Q: The target is an SCO family protein from Geodermatophilaceae: MRRLLLSAALAALVLTGCSSPDESATADGPPASVSADSGALRGLQLAVPLPRPEFTLTDDSGTAYDFLTETEGRPTFLFFGYTTCPDICPTTMADLAVAIRELPAELAGDVRVVFVTTDPATDTGPVLTEFLDHFDTDLPNGFVGLTGTLAEVEAAQRAAKVTVAQDMGRSHSASLQLYGPDDLARVIYVGGSSPDDIVHDLPLIM

The starting binder is an antibody Fv: VH: EVQLVESGGGVVQPGRSLRLSCAASGFTFKYFFMHWVRQAPGRGLEWVAVIDPDGSETHYVDSVKGRFTISRDNSKNTLYLQMNSLRAEDTAVYFCASNLGSFSLSIGYWGQGTLVTVSS VL: DIQMTQSPSSLSASVGDRVTITCRASQSIDDNLNWYQQKPGKAPNLLIFAADLSPSGVPSRFSGSGSGTEFTLTISSLQPEDFAAYYCLQFKKVPLTFGQGTRLEIK

Backbone model:
């Protein structure tokens, strides 16, 4: 046996030795799989995926919205932000619309976008409707705006693992998560992700 | 790939000033909370200061209030720490850090640090 | 100010051991707690955020648990590269505060 092959094989085996994601038992199912490593997705990939959070808020038409039951089984963007955000929130909404428009029409109809306000005192149902209508024209599904009491919004943030500081953390921060058809978020987007990252990742999750 | 690169450390006498800089790349700097964290030789981590994304709000650990000023220039993707009236107990490695995402006071990404030594 | 009490301050262990490190907050911080690993002469690295989440690339033997005031970092089967210092950080309230650290050493 050649010494160069042993050294290379040992290094490769150590790096990939736990499992081969391309050999896994996903033979005939949809290959929603990405490698076990962080290399395929461009957002911040999680080591252990997040399950879809359980919470109920009020949608922009005044109807109770149970996030889990309304979105389960569907590719879903969950966004926490606010309508008076000067840049990242409207930019993110525009980027989501672009990403959905890049999909084949039948797949675009599967995607849900849910915007949860972090500023419910300002962001009433009509305010959310006016804001979101700028972005979702001609999409198969309109973007859903959610509001509630401050306590209800904070409970939704905790359920989604969105941490909020008591001080400064109320700079009306923004968080974007992508849940797949398997009801797991494998990636989150940590502000400043390019629209290309979202366009890249969405088809891989579906 | 997020990169945070500190500079401006050195050896100074007590009562003097230093200005630290941190050059940021690989993310949209203007969306992030930025921090300074220090570690005295052989000691634990101590949070020093934070600045919000647009630079309008800052907070400091009590031991540096009135002496240190955190600031940022979003057009240059650069964080600063102006350290005045330095004391021996300010001797530490100073790390530049950013939050994880644009959303909280959490600390996710770290620079490698720059050493400040305050001695006579 | 929120005080973080981290224990133990040092620990000797062998490769293959299960290790737990705890942090207790002086008041509820919800899940606003991160864990970091720091090797000598290096910057800290994020291991756990929001009490129990990890970025990919962090080995699965690291896990976090807890909420409110009691938090635990577990290393399920210690590896040679895990001998380092470990810190918790609360970020619920300014000033942000670290635990005093745990030095994990090889036995």
């Amino acid at each position: 046996m050649r010494r160069l092959l042993l050294s290379a094989a040992l290094a490769a085996l150590v790096l990939t030795g736990c499992s081969s994601p391309d050999e896994s038992a996903t033979a005939d199912g949809p290959p929603a799989s990405v490698s076990a490593d962080s290399g395929a997705l461009r957002g911040l990939q999680l080591a252990v995926p997040l399950p879809r959070p359980e919470f109920t808020l009020t949608d922009d038409s005044g109807t109770a919205y149970d996030f889990l039951t309304e979105t389960e089984g569907r590719p879903t963007f969950l966004f926490f932000g606010y309508t008076t955000c000067p840049d990242i929130c409207p930019t993110t909404m525009a980027d989501l619309a672009v990403a959905i428009r890049e999909l084949p029409a039948e797949l675009a109809g599967d995607v849900r976008v849910v915007f949860v306000t972090t500023d419910p005192a300002t962001d009433t149902g009509p305010v959310l409707t006016e804001f979101l209508d700028h972005f979702d024209t001609d999409l198969p599904n309109g973007f859903v705006g959610l509001t509630g009491t401050l306590a209800e919004v904070e409970a939704a943030q905790r359920a989604a693992k969105v941490t909020v500081a008591q001080d400064m953390g109320r700079s009306h921060s923004a968080s974007l998560q992508l849940y797949g058809p398997d009801d797991l978020a494998r990636v989150i987007y940590v502000g400043g992700s390019s629209p290309d990252d979202i366009v890249h990742d969405l088809p891989l999750i579906m | 790939e997020v990169q945070l690169v500190e500079s401006g450390g050195g050896v100074v006498q007590p009562g003097r000033s230093l200005r630290l800089s941190c050059a940021a790349s690989g993310f949209t700097f203007k969306y992030f909370f930025m921090h300074w964290v220090r570690q005295a030789p052989g000691r634990g981590l101590e949070w020093v200061a934070v600045i919000d994304p647009d630079g309008s709000e800052t907070h400091y650990v009590d031991s540096v209030k009135g002496r240190f000023t955190i600031s940022r220039d979003n057009s240059k993707n650069t964080l600063y720490l102006q350290m005045n009236s330095l004391r021996a107990e300010d001797t530490a490695v100073y790390f530049c850090a950013s939050n994880l995402g644009s959303f909280s006071l959490s600390i996710g990404y770290w620079g490698q640090g720059t050493l400040v030594t305050v001695s006579s | 100010d929120i005080q973080m009490t981290q224990s133990p301050s040092s620990l000797s262990a062998s490769v293959g051991d299960r290790v737990t490190i705890t942090c207790r907050a002086s008041q509820s911080i919800d899940d606003n707690l991160n864990w970091y690993q720091q090797k000598p002469g290096k910057a800290p690295n994020l291991l756990i955020f929001a009490a129990d989440l990890s970025p990919s690339g962090v080995p699965s033997r690291f896990s976090g648990s807890g909420s409110g005031t009691e938090f635990t970092l577990t290393i399920s089967s210690l590896q040679p590269e895990d001998f380092a210092a470990y810190y918790c950080l609360q970020f619920k309230k300014v000033p942000l505060t670290f635990g005093q650290g745990t030095r994990l050493e090889i036995k």

How does it sit?

A: All structures and binding effects here are computed, not measured. Numbering runs sequentially along each chain; binder residues carry VH or VL, and the others belong to the target.

The Fv mostly contacts loops. CDR-H1 meets D87 and I88, while VH F33, V50, E57, H59 and L105 surround M168. VL D31 and D52 form salt bridges with K161, CDR-L2 also follows the backbone at Q45 and A47, and CDR-L3 runs along V164 to D167. This design is the first template.

Q: What does VL D30E do? This CDR-L1 aspartate only grazes R158.

A: The prediction is essentially unchanged, so the template stays. The longer glutamate forms a salt bridge with R158, but an exposed ion pair may gain little over contact with water.

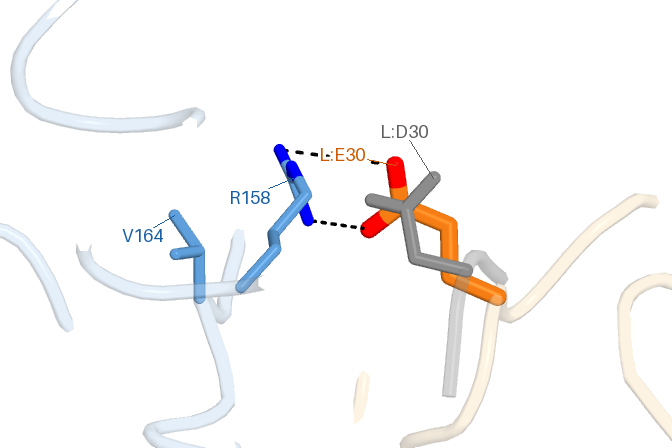
VL D30E near R158 and V164, with the old side chain gray, the new one orange and target residues blue. Dashes in these pictures mark polar contacts in a single prediction; only those that persist from model to model count as bonds in the text.

Q: And VH I51V + VL N32I? VH I51 brushes M168, while VL N32 rests on T163 and hydrogen-bonds to the V164 backbone.

A: The variant comes out behind in the prediction. VL I32 keeps the T163 contact but cannot make the hydrogen bond, and VH V51 has no lasting contact. The pose shifts, and VH E57, H59 and L105 leave M168. Either change could be responsible.

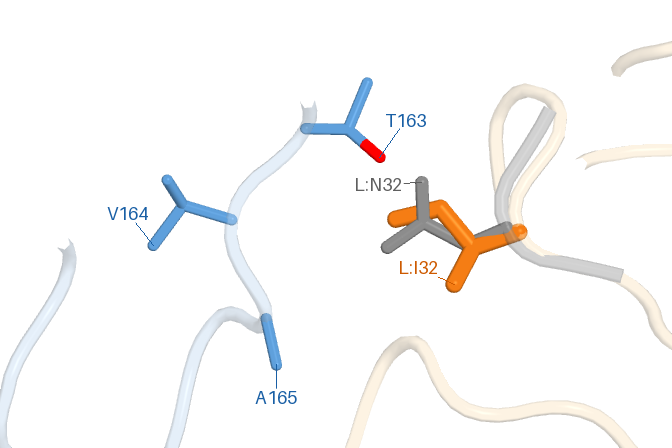
VL N32I beside T163, V164 and A165.

Q: How about VH F103D + VL L53E? VH F103, in CDR-H3, is just within reach of S173; VL L53, in CDR-L2, lies against L50 and K161.

A: This is a large predicted loss. Both new carboxylates make only glancing contacts, and the salt bridge from VL D31 to K161 disappears. Swapping nonpolar side chains for charges probably sacrifices packing, though the two effects cannot be separated.

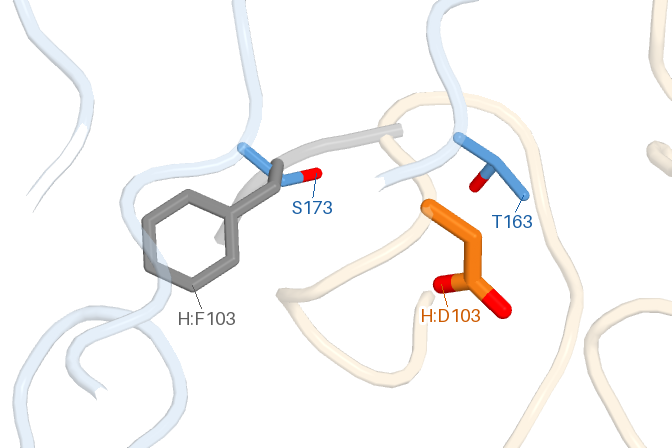
VH F103D near T163 and S173, with the old binder overlaid on the new pose.

Q: What about VH F103T + VL N32W, replacing the ring near S173 and the amide bonded to V164?

A: The pair is expected to reduce affinity sharply. VH T103 bonds to the K161 backbone, and VL W32 contacts R158, K161 and V164. However, the pose moves and VL K92 loses its bonds to V164 and Q166, which may outweigh those additions.

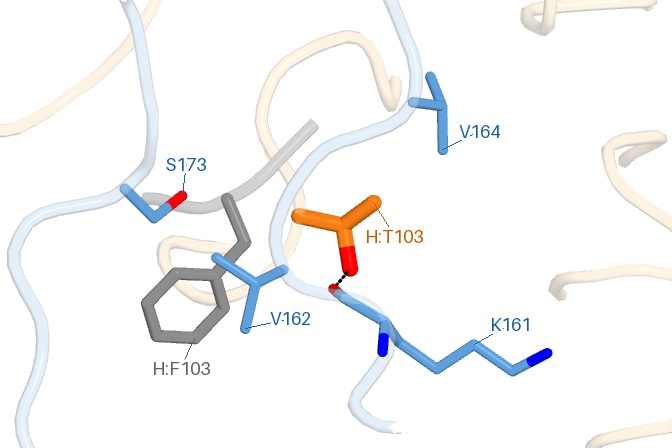
VH F103T with K161, V162, V164 and S173, the old binder superimposed on the new pose.

Q: VH Y31 hydrogen-bonds to D87 and nestles against D87, I88, G191 and G192. What happens with VH Y31I?

A: The predicted effect is negative. In a shifted pose, isoleucine retains only G191. It likely lacks the reach to span this patch, and it has no hydroxyl for D87.

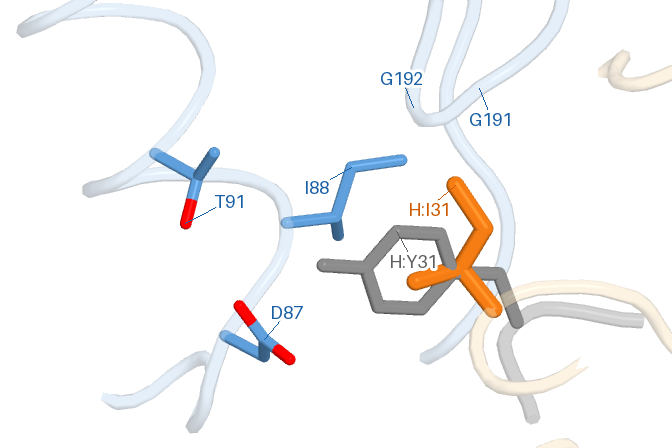
VH Y31I among D87, I88, T91, G191 and G192.

Q: VH F33 sits against M168. How does VH F33M fare?

A: It comes out about level in the prediction and is not kept. Methionine holds on to M168 and adds S171, suggesting that a flexible nonpolar chain can stand in for the ring.

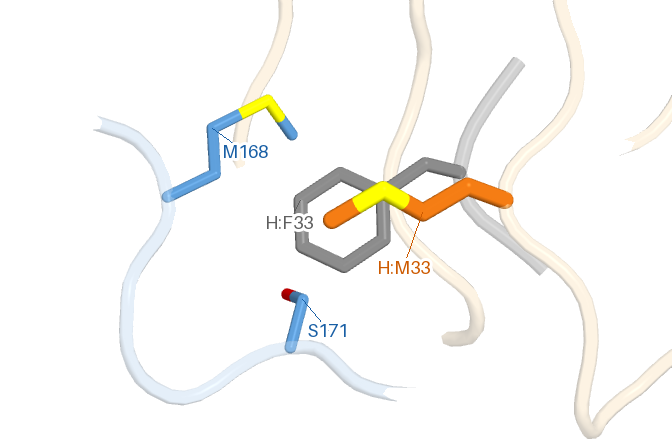
VH F33M next to M168 and S171.

Q: And VH T28H + VH Y31F? The threonine skims G192, and the tyrosine supplies that bond to D87.

A: Together they give a predicted loss. VH H28 bonds to the G192 backbone, and VH F31 still lies against D87, I88 and G192, but without the hydrogen bond. The missing hydroxyl is a plausible cause, although histidine may contribute.

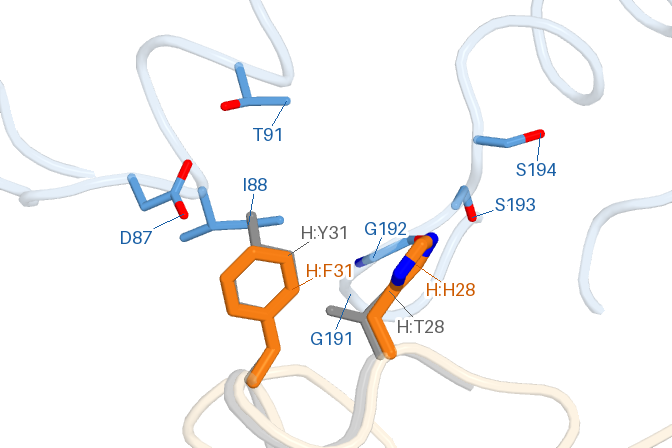
VH T28H + VH Y31F around D87, I88, G191 and G192.

Q: What does VH Y31E do at the same spot beside D87 and I88?

A: It is expected to reduce affinity. The pose shifts, and glutamate touches I88 while placing its negative charge near D87. Repulsion probably compounds the loss of the ring.

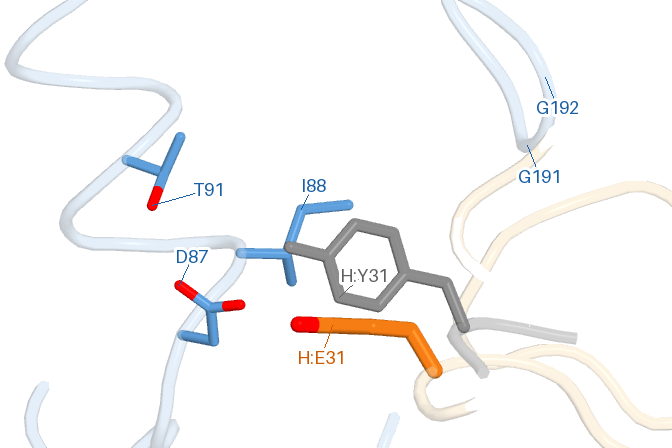
VH Y31E with D87, I88, T91, G191 and G192.

Q: VL L53I changes the leucine against L50 and K161. What follows?

A: The variant falls far behind in the prediction. Isoleucine touches the same two residues, so the contacts do not explain it. Branching closer to the backbone may fit this loop poorly.

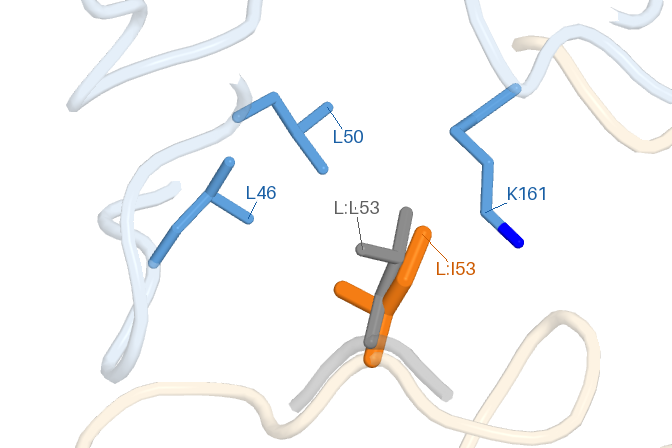
VL L53I beside L46, L50 and K161.

Q: How about VH Y109L + VL N32Y? VH Y109 hardly reaches V190, and VL N32 is the partner of T163 and V164.

A: The predicted effect is strongly negative. The complex cannot be modelled with confidence, so new contacts cannot be read. All three replacements of VL N32 accompany losses, hinting that its small amide matters, but each comes with a second change.

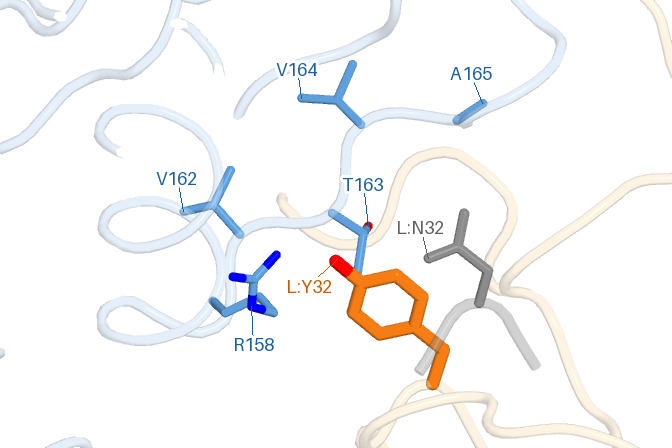
VL N32Y near R158, T163, V164 and A165.

Q: And VL L53W, putting a larger side chain where leucine meets L50 and K161?

A: The result is a large predicted loss. Tryptophan reaches L46 as well, but the pose shifts and VL F49 leaves I188. Taken with isoleucine and glutamate, this suggests a need for leucine's particular shape.

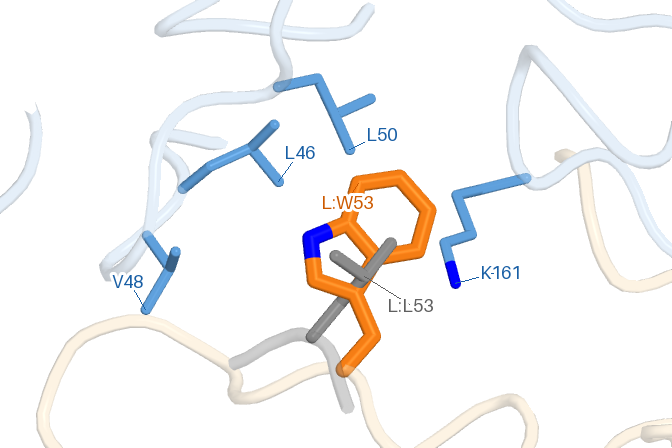
VL L53W among L46, V48, L50 and K161.

Q: Framework residue VL F49 covers L44, L46 and I188. What does VL F49P do?

A: The predicted effect is roughly neutral, and the template stands. Proline makes no persistent target contact, but VH S102 gains a hydrogen bond to S175 and VL S54 meets V48, which may compensate.

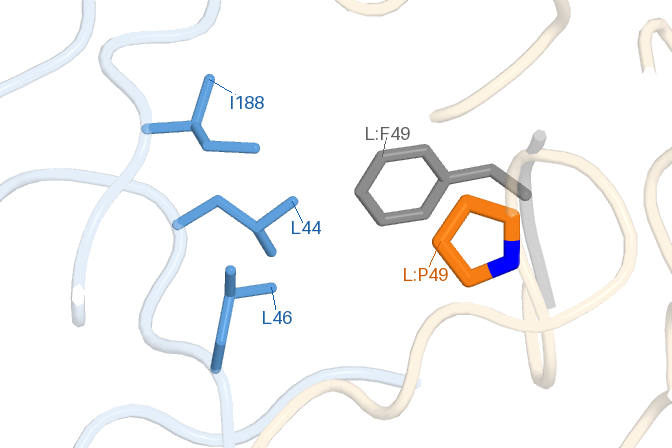
VL F49P with L44, L46 and I188.

Q: VL F91, in CDR-L3, leans on T163. What about VL F91S?

A: The prediction shows no clear gain or loss, so it is not adopted. Serine only brushes A165. As the pose shifts, VL K92 loses its bond to V164 while VH F103 finds I188, so losses and gains may cancel.

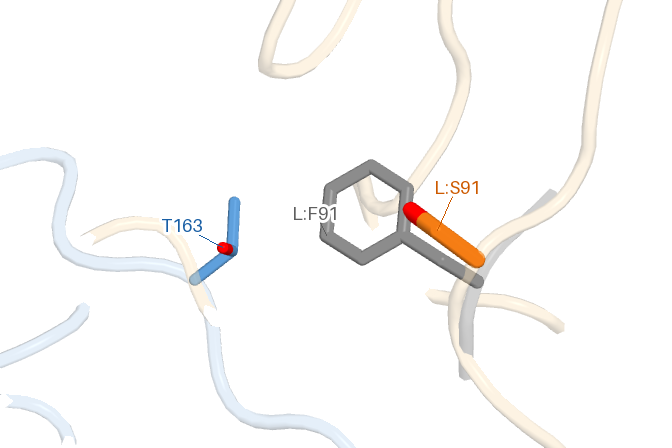
VL F91S beside T163.

Q: And VH Y31K + VL P55S? The tyrosine bonds to D87, and the proline lightly borders L44 to A47.

A: The variant is about even with the template in the prediction and is not carried forward. The pose moves, VH K31 sits loosely near D87 and T91, and VH K30 loses its salt bridge. VL S55 settles against L44. That contact, or lysine's positive charge near D87, might offset losing tyrosine.

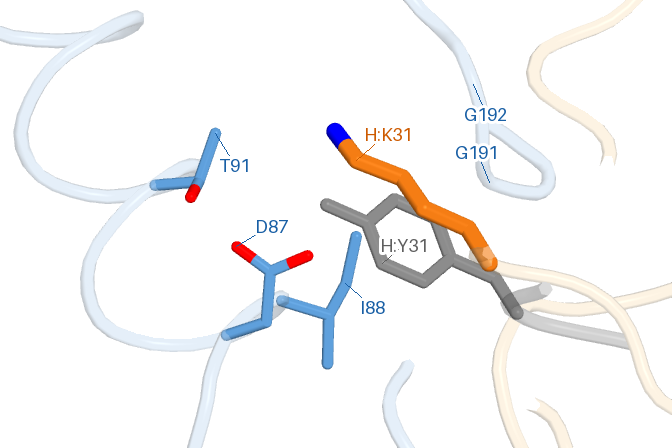
VH Y31K near D87, I88, T91, G191 and G192.

Q: VH G101, in CDR-H3, has only a faint contact with V190. What does VH G101I do?

A: It comes out ahead in the prediction and becomes the template. Isoleucine contacts S173, S175, V190 and the strand residue I188, which VL F49 releases. In the shifted pose, VH S102 hydrogen-bonds to the A174 and V190 backbones. The side chain probably fills space that glycine leaves empty, and may steady the loop for backbone pairing.

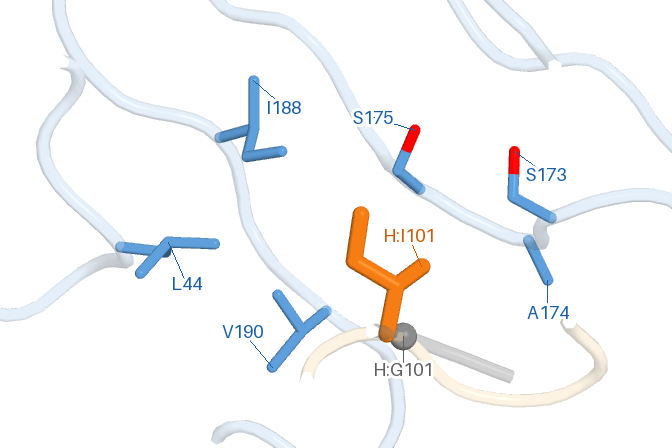
VH G101I among S173, A174, S175, I188 and V190.

Q: On that template, what about VH S102A + VL K92R? The serine bonds to A174 and V190, and the lysine to V164 and Q166, all through the target's backbone.

A: The pair is expected to enhance affinity, and both changes are kept. VH A102 retains both backbone-to-backbone bonds, so the hydroxyl appears dispensable. VL R92 preserves lysine's bonds and also lies along Q166. With another shift in pose, VH F103 meets H172 and pairs with the S173 backbone, and VH E57 bonds to the G169 backbone. Closer loop pairing may explain the gain, but neither change can be credited alone.

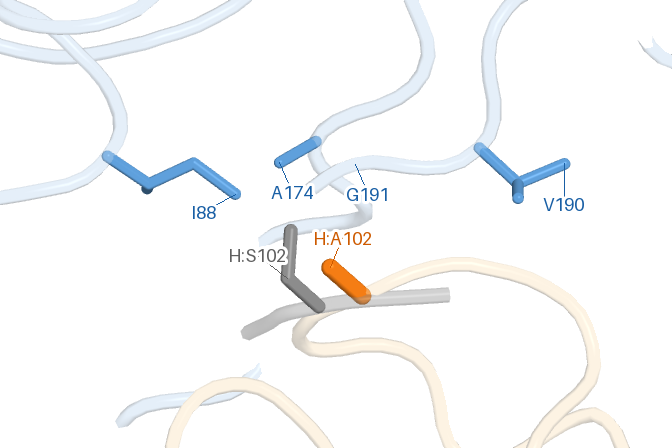
VH S102A with I88, A174, V190 and G191.

Q: Which design is best overall?

A: The one carrying VH G101I + VH S102A + VL K92R. It comes out far ahead of the start in the prediction, with a confidently modelled interface: VH: EVQLVESGGGVVQPGRSLRLSCAASGFTFKYFFMHWVRQAPGRGLEWVAVIDPDGSETHYVDSVKGRFTISRDNSKNTLYLQMNSLRAEDTAVYFCASNLIAFSLSIGYWGQGTLVTVSS VL: DIQMTQSPSSLSASVGDRVTITCRASQSIDDNLNWYQQKPGKAPNLLIFAADLSPSGVPSRFSGSGSGTEFTLTISSLQPEDFAAYYCLQFRKVPLTFGQGTRLEIK

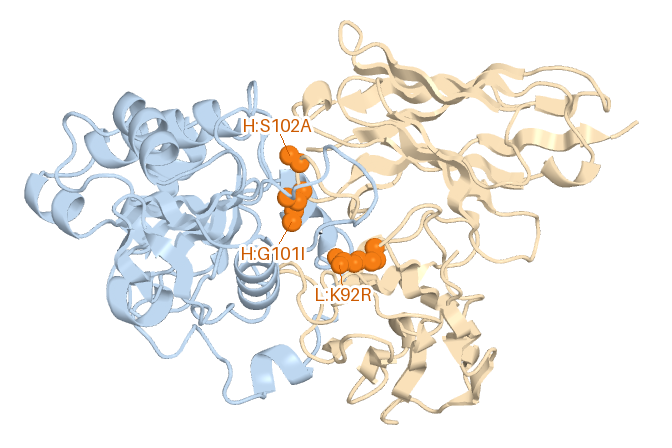
The whole final complex, with the target pale blue, the binder pale orange and side chains that differ from the start as orange spheres.

Q: What does this target want from a binder?

A: The predictions favor a nonpolar side chain such as isoleucine at VH 101, against S175 and V190, followed by a CDR-H3 backbone that pairs with H172 to A174 and V190. Alanine at VH 102 and arginine at VL 92 are favored together.

They also favor keeping tyrosine at VH 31 for D87 and I88, leucine at VL 53 beside K161 and, less certainly, asparagine at VL 32 and phenylalanine at VH 103. Aspartates facing K161 and nonpolar packing around M168 persist in the best design, while VL 30, 49 and 91 and VH 33 each tolerate the substitute tried.

The predictions argue against a negative charge beside D87, reshaping VL 53, and adding contacts at the expense of hydrogen bonds to the V164 to Q166 backbone.